User: What surface does this 68-residue minibinder cover on its target, an F-box associated domain-containing protein from Caenorhabditis remanei?

Target sequence: MEIDCKSVVLRKNLIWDMKWNVFLQKWIAMETNQNLEYLELDHRELNVFRHRVLYGIPHEVVDEGVKRVLKIRSDATQEIRGGIDIKRIDGKTATFFEYRTTRIQFLAMSVH

Starting binder: DEEELYDLVEELADKEEEKDSSGKIRGILLAYNEKGYYLFYIDSDGNQYQIASAVTLEEIKKKIKKLL

Reply: Mainly the N-terminal stretch. The binder's first strand pairs with the target strand running from K6 to R11, while its helix lies against target V9, R11, K12 and R73. Nothing here is measured: structures and effects on binding alike come from computational prediction.

User: Is the I28->Y variant predicted to bind the target worse?

Reply: Yes, worse. Binder I28, in the first strand, shares a backbone hydrogen bond with target R11. With tyrosine, the binder cannot be placed reliably. The larger ring may disturb the strand pairing, though there are no contacts to confirm that.

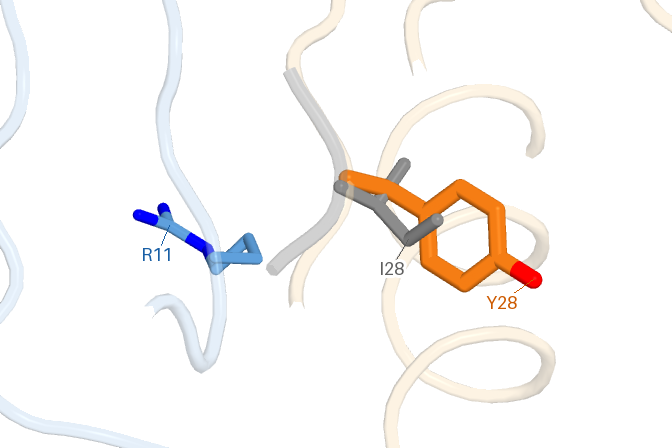
I28->Y near target R11, with the old side chain gray, the new one orange and target residues blue. Only one of the repeated predictions is pictured each time, with dashes for its possible hydrogen bonds; the text follows the consensus of the predictions, so the two can differ.

User: Is Y6->L expected to bind better, worse or the same as the running best?

Reply: Better, and it becomes the running best. Binder position 6, in the helix, rests against target V9 and R73 with either side chain. With leucine, binder E2 also gains a salt bridge to R73. The smaller residue may keep the hydrophobic contact while letting the charges approach.

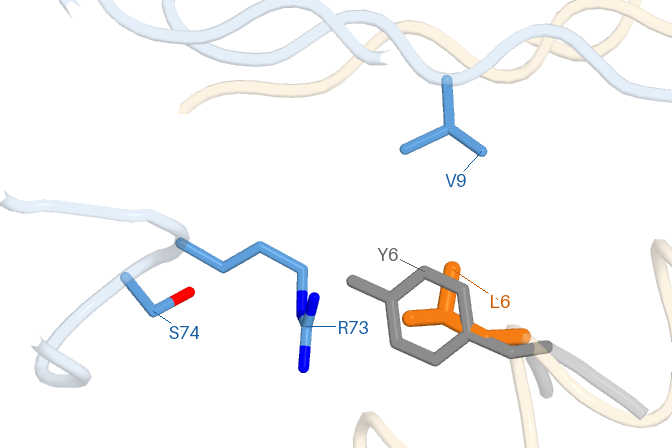
Y6->L with target V9, R73 and S74.

User: Would G46->T disrupt predicted binding?

Reply: Yes, it weakens, so glycine stays. Binder G46, in the third strand, has no consistent target contact, whereas threonine reaches target K19. Binder R26 gains a backbone hydrogen bond to target L14 and binder L29 meets target I3, but binder A13 loses target R11. These mixed shifts don't clearly explain the decline.

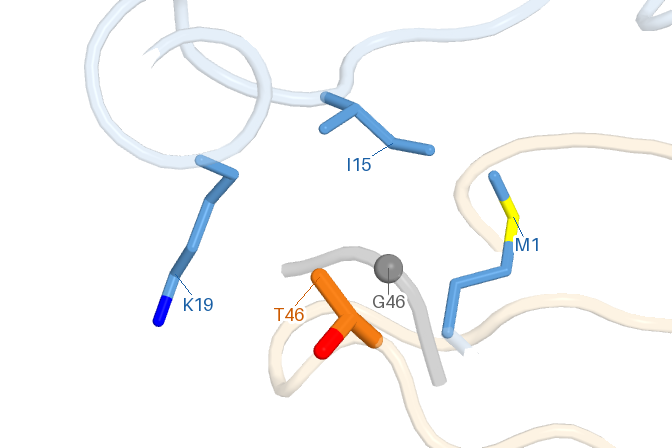
G46->T with target M1, I15 and K19.

User: By your best estimate, does I28->Y strengthen, weaken or preserve binding now that the binder carries L6?

Reply: It weakens it greatly, by this estimate. Again, a strand residue bonded to the backbone of target R11 gives way to tyrosine, and no dependable complex emerges. Isoleucine, which favors strands, is retained.

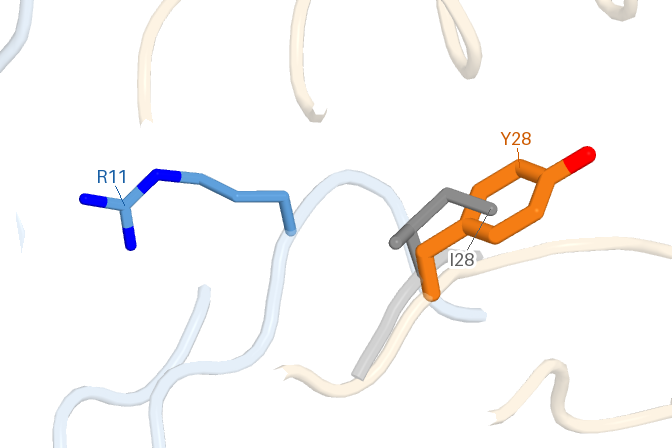
I28->Y on the L6 binder, beside target R11.

User: Is the Y32->W variant going to bind worse in the model?

Reply: No, better, and it is carried forward. This first-strand residue keeps its backbone hydrogen bonds to target K6 and S7 and its contact with S7, but tryptophan also reaches V9 and R73. Its broader ring plausibly covers more of the valine and the arginine's long side chain. Elsewhere, binder L29 picks up target I3, while binder E2 loses some contact with R73.

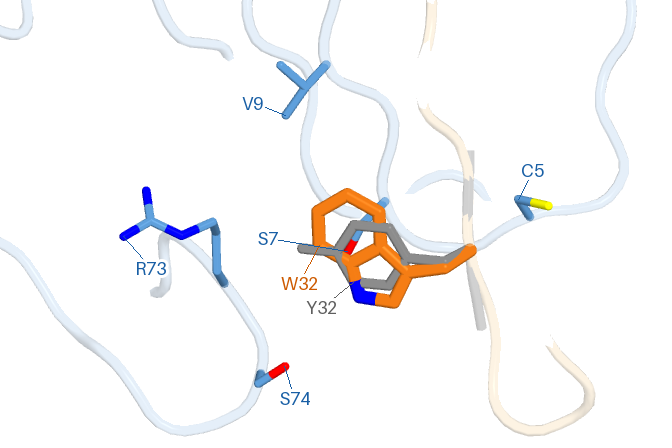
Y32->W with target C5, S7, V9, R73 and S74.

User: How is W32->Y/N47->K/Q48->K predicted to compare with the running best?

Reply: Far worse, so it is dropped. Returning to tyrosine gives up target V9 and R73, although binder E2 regains its contact with R73. In the third strand, position 47 stays clear of the target, and K48 touches target M1 as well as the I3 that glutamine meets. Losing tryptophan probably contributes, but the added positive charges may matter too.

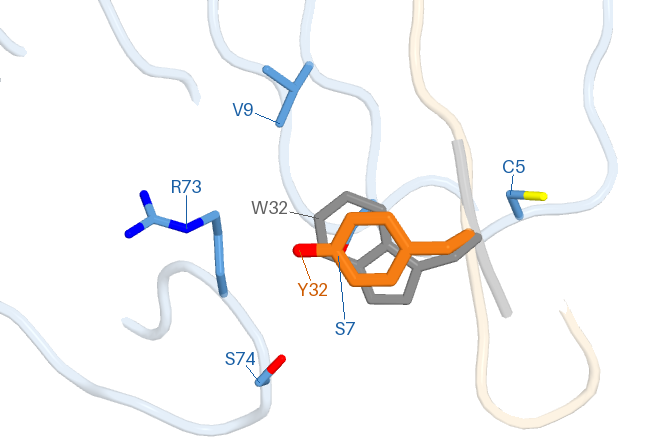
W32->Y with target C5, S7, V9, R73 and S74.

User: Would E3->P/L6->Y/L29->R disrupt the modelled binding?

Reply: Yes, severely, leaving no trustworthy placement, and none of it is kept. Binder E3 has no regular target contact, but proline could disturb its helix. Tyrosine undoes the earlier gain beside target V9 and R73. Arginine puts a charge where first-strand L29 meets the hydrophobic target residues I3, V8 and L10. Any of these could be responsible.

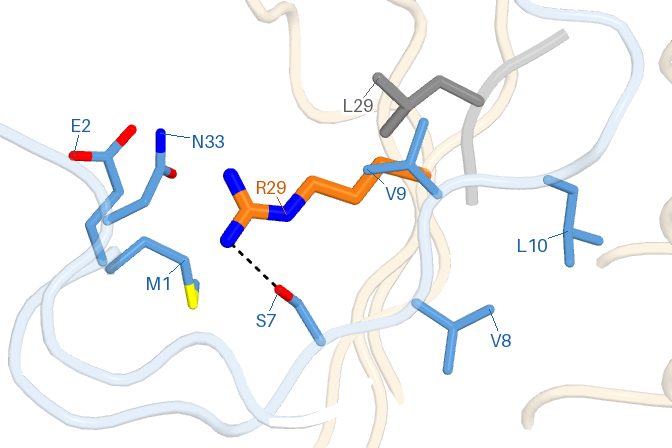
L29->R with target M1, E2, S7, V8, V9, L10 and N33.

User: What is your estimate for E10->D/N33->D: stronger, weaker or preserved binding?

Reply: Stronger, by this estimate, giving a new running best. In the helix, the shorter D10 keeps the salt bridge to target R11 and the contact with I104. At the first strand's end, D33 trades a hydrogen bond to the backbone of target D4 for contact with K6, still touching C5. An acid may suit that lysine's surroundings, but neither change is tested alone. The gain comes despite binder I42 losing target L10 and binder S44 losing its backbone bond to target W16.

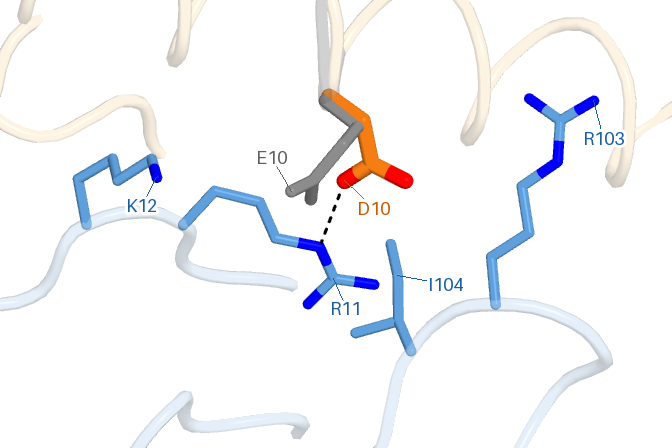
E10->D with target R11, K12, R103 and I104.

User: Is A13->S/L29->I expected to bind worse?

Reply: Yes, far worse, and it is discarded. In the helix, serine keeps target K12 but loses alanine's contact with R11. Isoleucine keeps target M1, I3 and L10 but loses V8. The salt bridge from binder E2 to target R73 also disappears. Serine's polarity or isoleucine's branching near the backbone could be the cause.

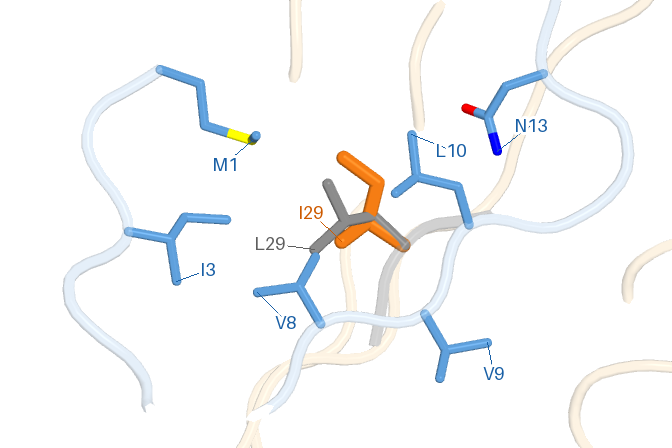
L29->I with target M1, I3, V8, V9, L10 and N13.

User: Is D45->E better, worse or the same for predicted binding?

Reply: About the same, so aspartate stays. Binder D45, in a loop, only grazes target K19, while the longer glutamate lies against W16. Neighboring binder S44 recovers its backbone bond to W16 but loses target L14. The exchanges seem to cancel.

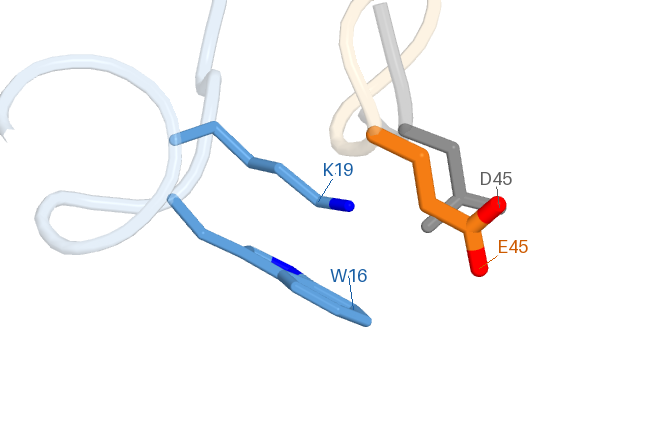
D45->E with target W16 and K19.

User: Would G46->T disrupt binding on the present running best?

Reply: No, predicted binding looks undisturbed, though the change is not adopted. Glycine here just brushes target I15. Threonine contacts M1, I15 and K19, and binder I42 regains target L10. In neither background do threonine's added contacts bring a benefit.

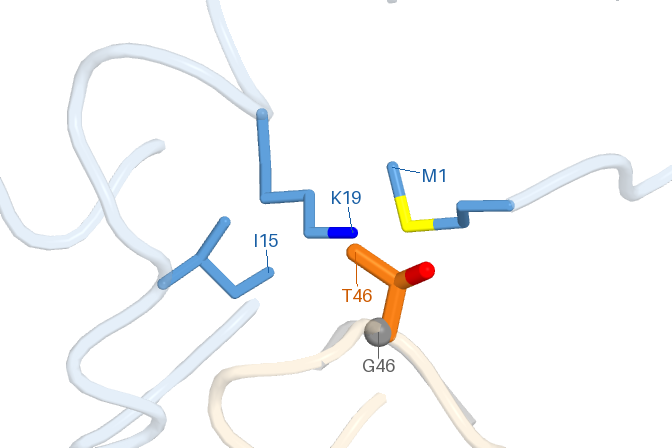
G46->T on the later binder, with target M1, I15 and K19.

User: Do you estimate that V55->K strengthens, weakens or preserves binding?

Reply: It preserves it, by this estimate, and the running best stands. Neither side chain at this binder loop position engages the target, which probably explains why the added charge matters so little.

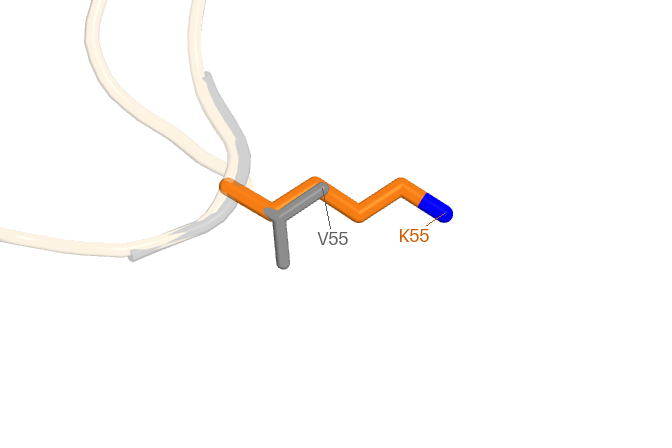
V55->K, with no target residue near enough to be drawn.

User: Does the G27->N variant bind worse in the prediction?

Reply: Yes, worse, so G27 remains. This first-strand glycine skims target R11 and K12. Asparagine instead meets L10 and N13 and hydrogen-bonds to the backbone of L14, while binder A31 loses target I3 and binder S44 loses L14. Making room for a side chain may shift the neighboring contacts.

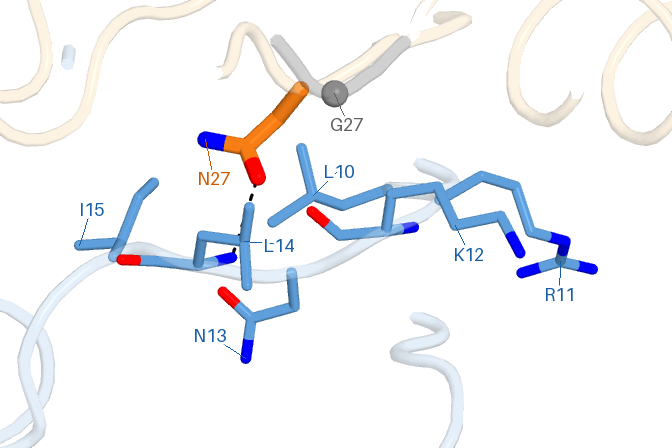
G27->N with target L10, R11, K12, N13, L14 and I15.

User: Where do the predictions put L29->W relative to the running best?

Reply: Far below it, and it is set aside. Tryptophan keeps target M1, I3 and L10 and swaps V8 for I15. Binder R26 and G27 gain backbone bonds to target L14 and K12, respectively, but the helix loses salt bridges: binder E2 to target R73, and binder D14 and E17 to target K12. The bulky ring may tilt the binder enough to pull those charges apart.

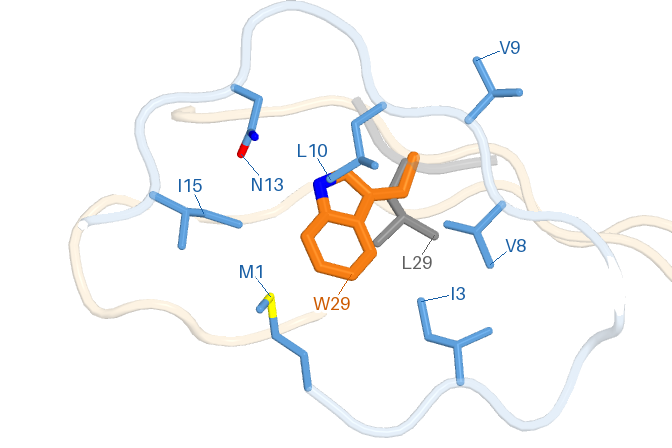
L29->W with target M1, I3, V8, V9, L10, N13 and I15.

User: Would I25->F/R26->G/V55->K be expected to disrupt binding?

Reply: No, predicted binding improves, and all three carry forward. Loop residue 25 moves from target L14 to K12, where phenylalanine can lie along the lysine's hydrocarbon stem. At the first strand's start, R26 has no lasting contact, whereas G26 makes a backbone hydrogen bond to L14. Binder D10 also settles against target R11, though binder A31 and S44 lose target I3 and L14, respectively.

K55 still touches nothing and is neutral alone, so the other two changes probably account for the gain. The L14 bond also appears in weaker variants, so it is not sufficient by itself.

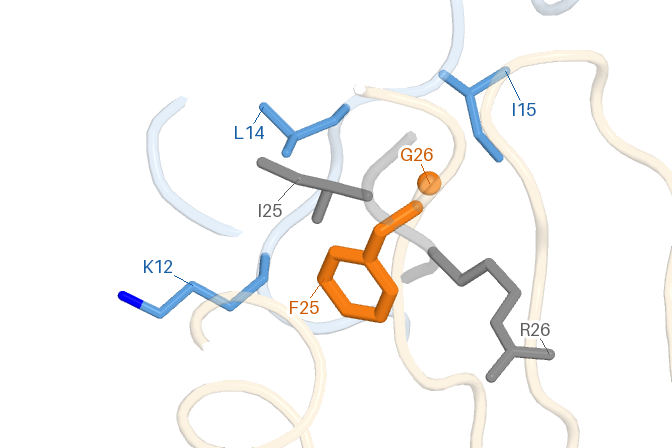
R26->G and I25->F with target K12, L14 and I15, the old binder superposed on the new pose.

User: What is your best estimate of whether L29->A/S44->K strengthens, weakens or preserves binding?

Reply: It strengthens it, by this estimate, and becomes the running best. Alanine gives up leucine's packing against target I3, V8 and L10, only grazing I3, V9 and L10. In the loop, K44 keeps serine's backbone bond to target W16 and lays its long side chain against L14 and W16. Binder D45 gains a salt bridge to target K19 and binder Q48 meets target E2, while binder E2 loses some contact with R73. Less bulk at 29 may let the loop settle closer, but the two effects cannot be separated.

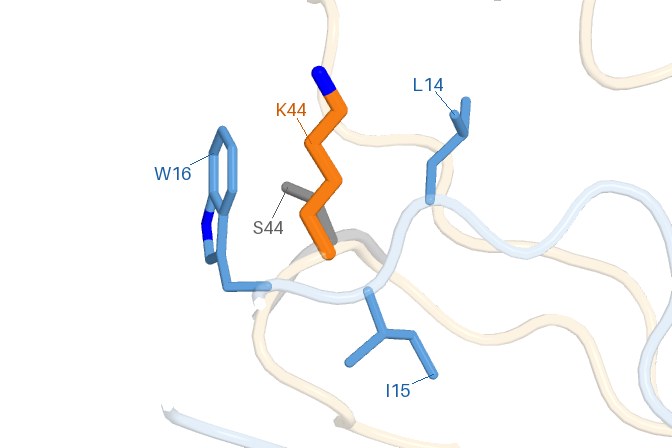
S44->K with target L14, I15 and W16.

User: Which design is best overall?

Reply: That last one, which carries Y6->L/E10->D/I25->F/R26->G/L29->A/Y32->W/N33->D/S44->K/V55->K. It is predicted to bind far better than the start, with a confidently modelled interface.

Final binder: DEEELLDLVDELADKEEEKDSSGKFGGIALAWDEKGYYLFYIDKDGNQYQIASAKTLEEIKKKIKKLL

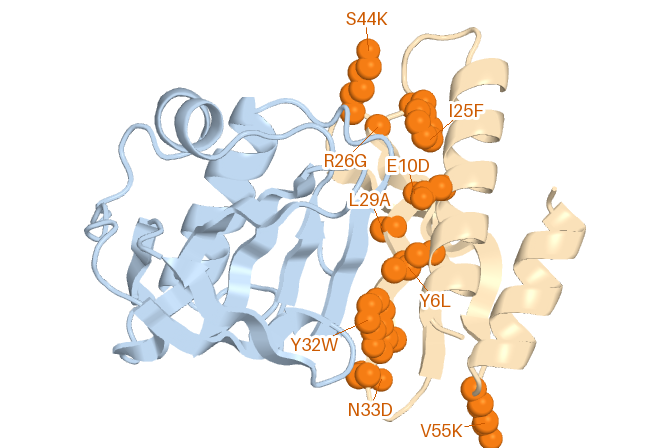
The final complex, with the target pale blue, the binder pale orange and side chains that differ from the start as orange spheres.

User: What does this target want from a binder?

Reply: The predictions favor a strand that pairs through binder positions 26, 28, 30 and 32 with target L14, R11, V9 and K6/S7. Over target V9 and R73, they favor leucine at binder 6 and tryptophan at 32, the clearest individual gains.

The target's basic residues are met by acids: binder E2 with R73, D10 with R11, D14 and E17 with K12, E34 with K6, and D45 with K19. Binder A31, Y38, F40 and I42 cover target C5, I3, M1 and I15. F25, G26, A29, D33 and K44 are favored only as parts of combined changes.

The predictions argue against tyrosine at 28, asparagine at 27 and tryptophan at 29, and less certainly against arginine or isoleucine at 29 and serine at 13. Threonine at 46 offers no benefit. Around the paired strand, they favor side chains that leave the backbone bonds and the helix's salt bridges intact over those that simply touch more of the target.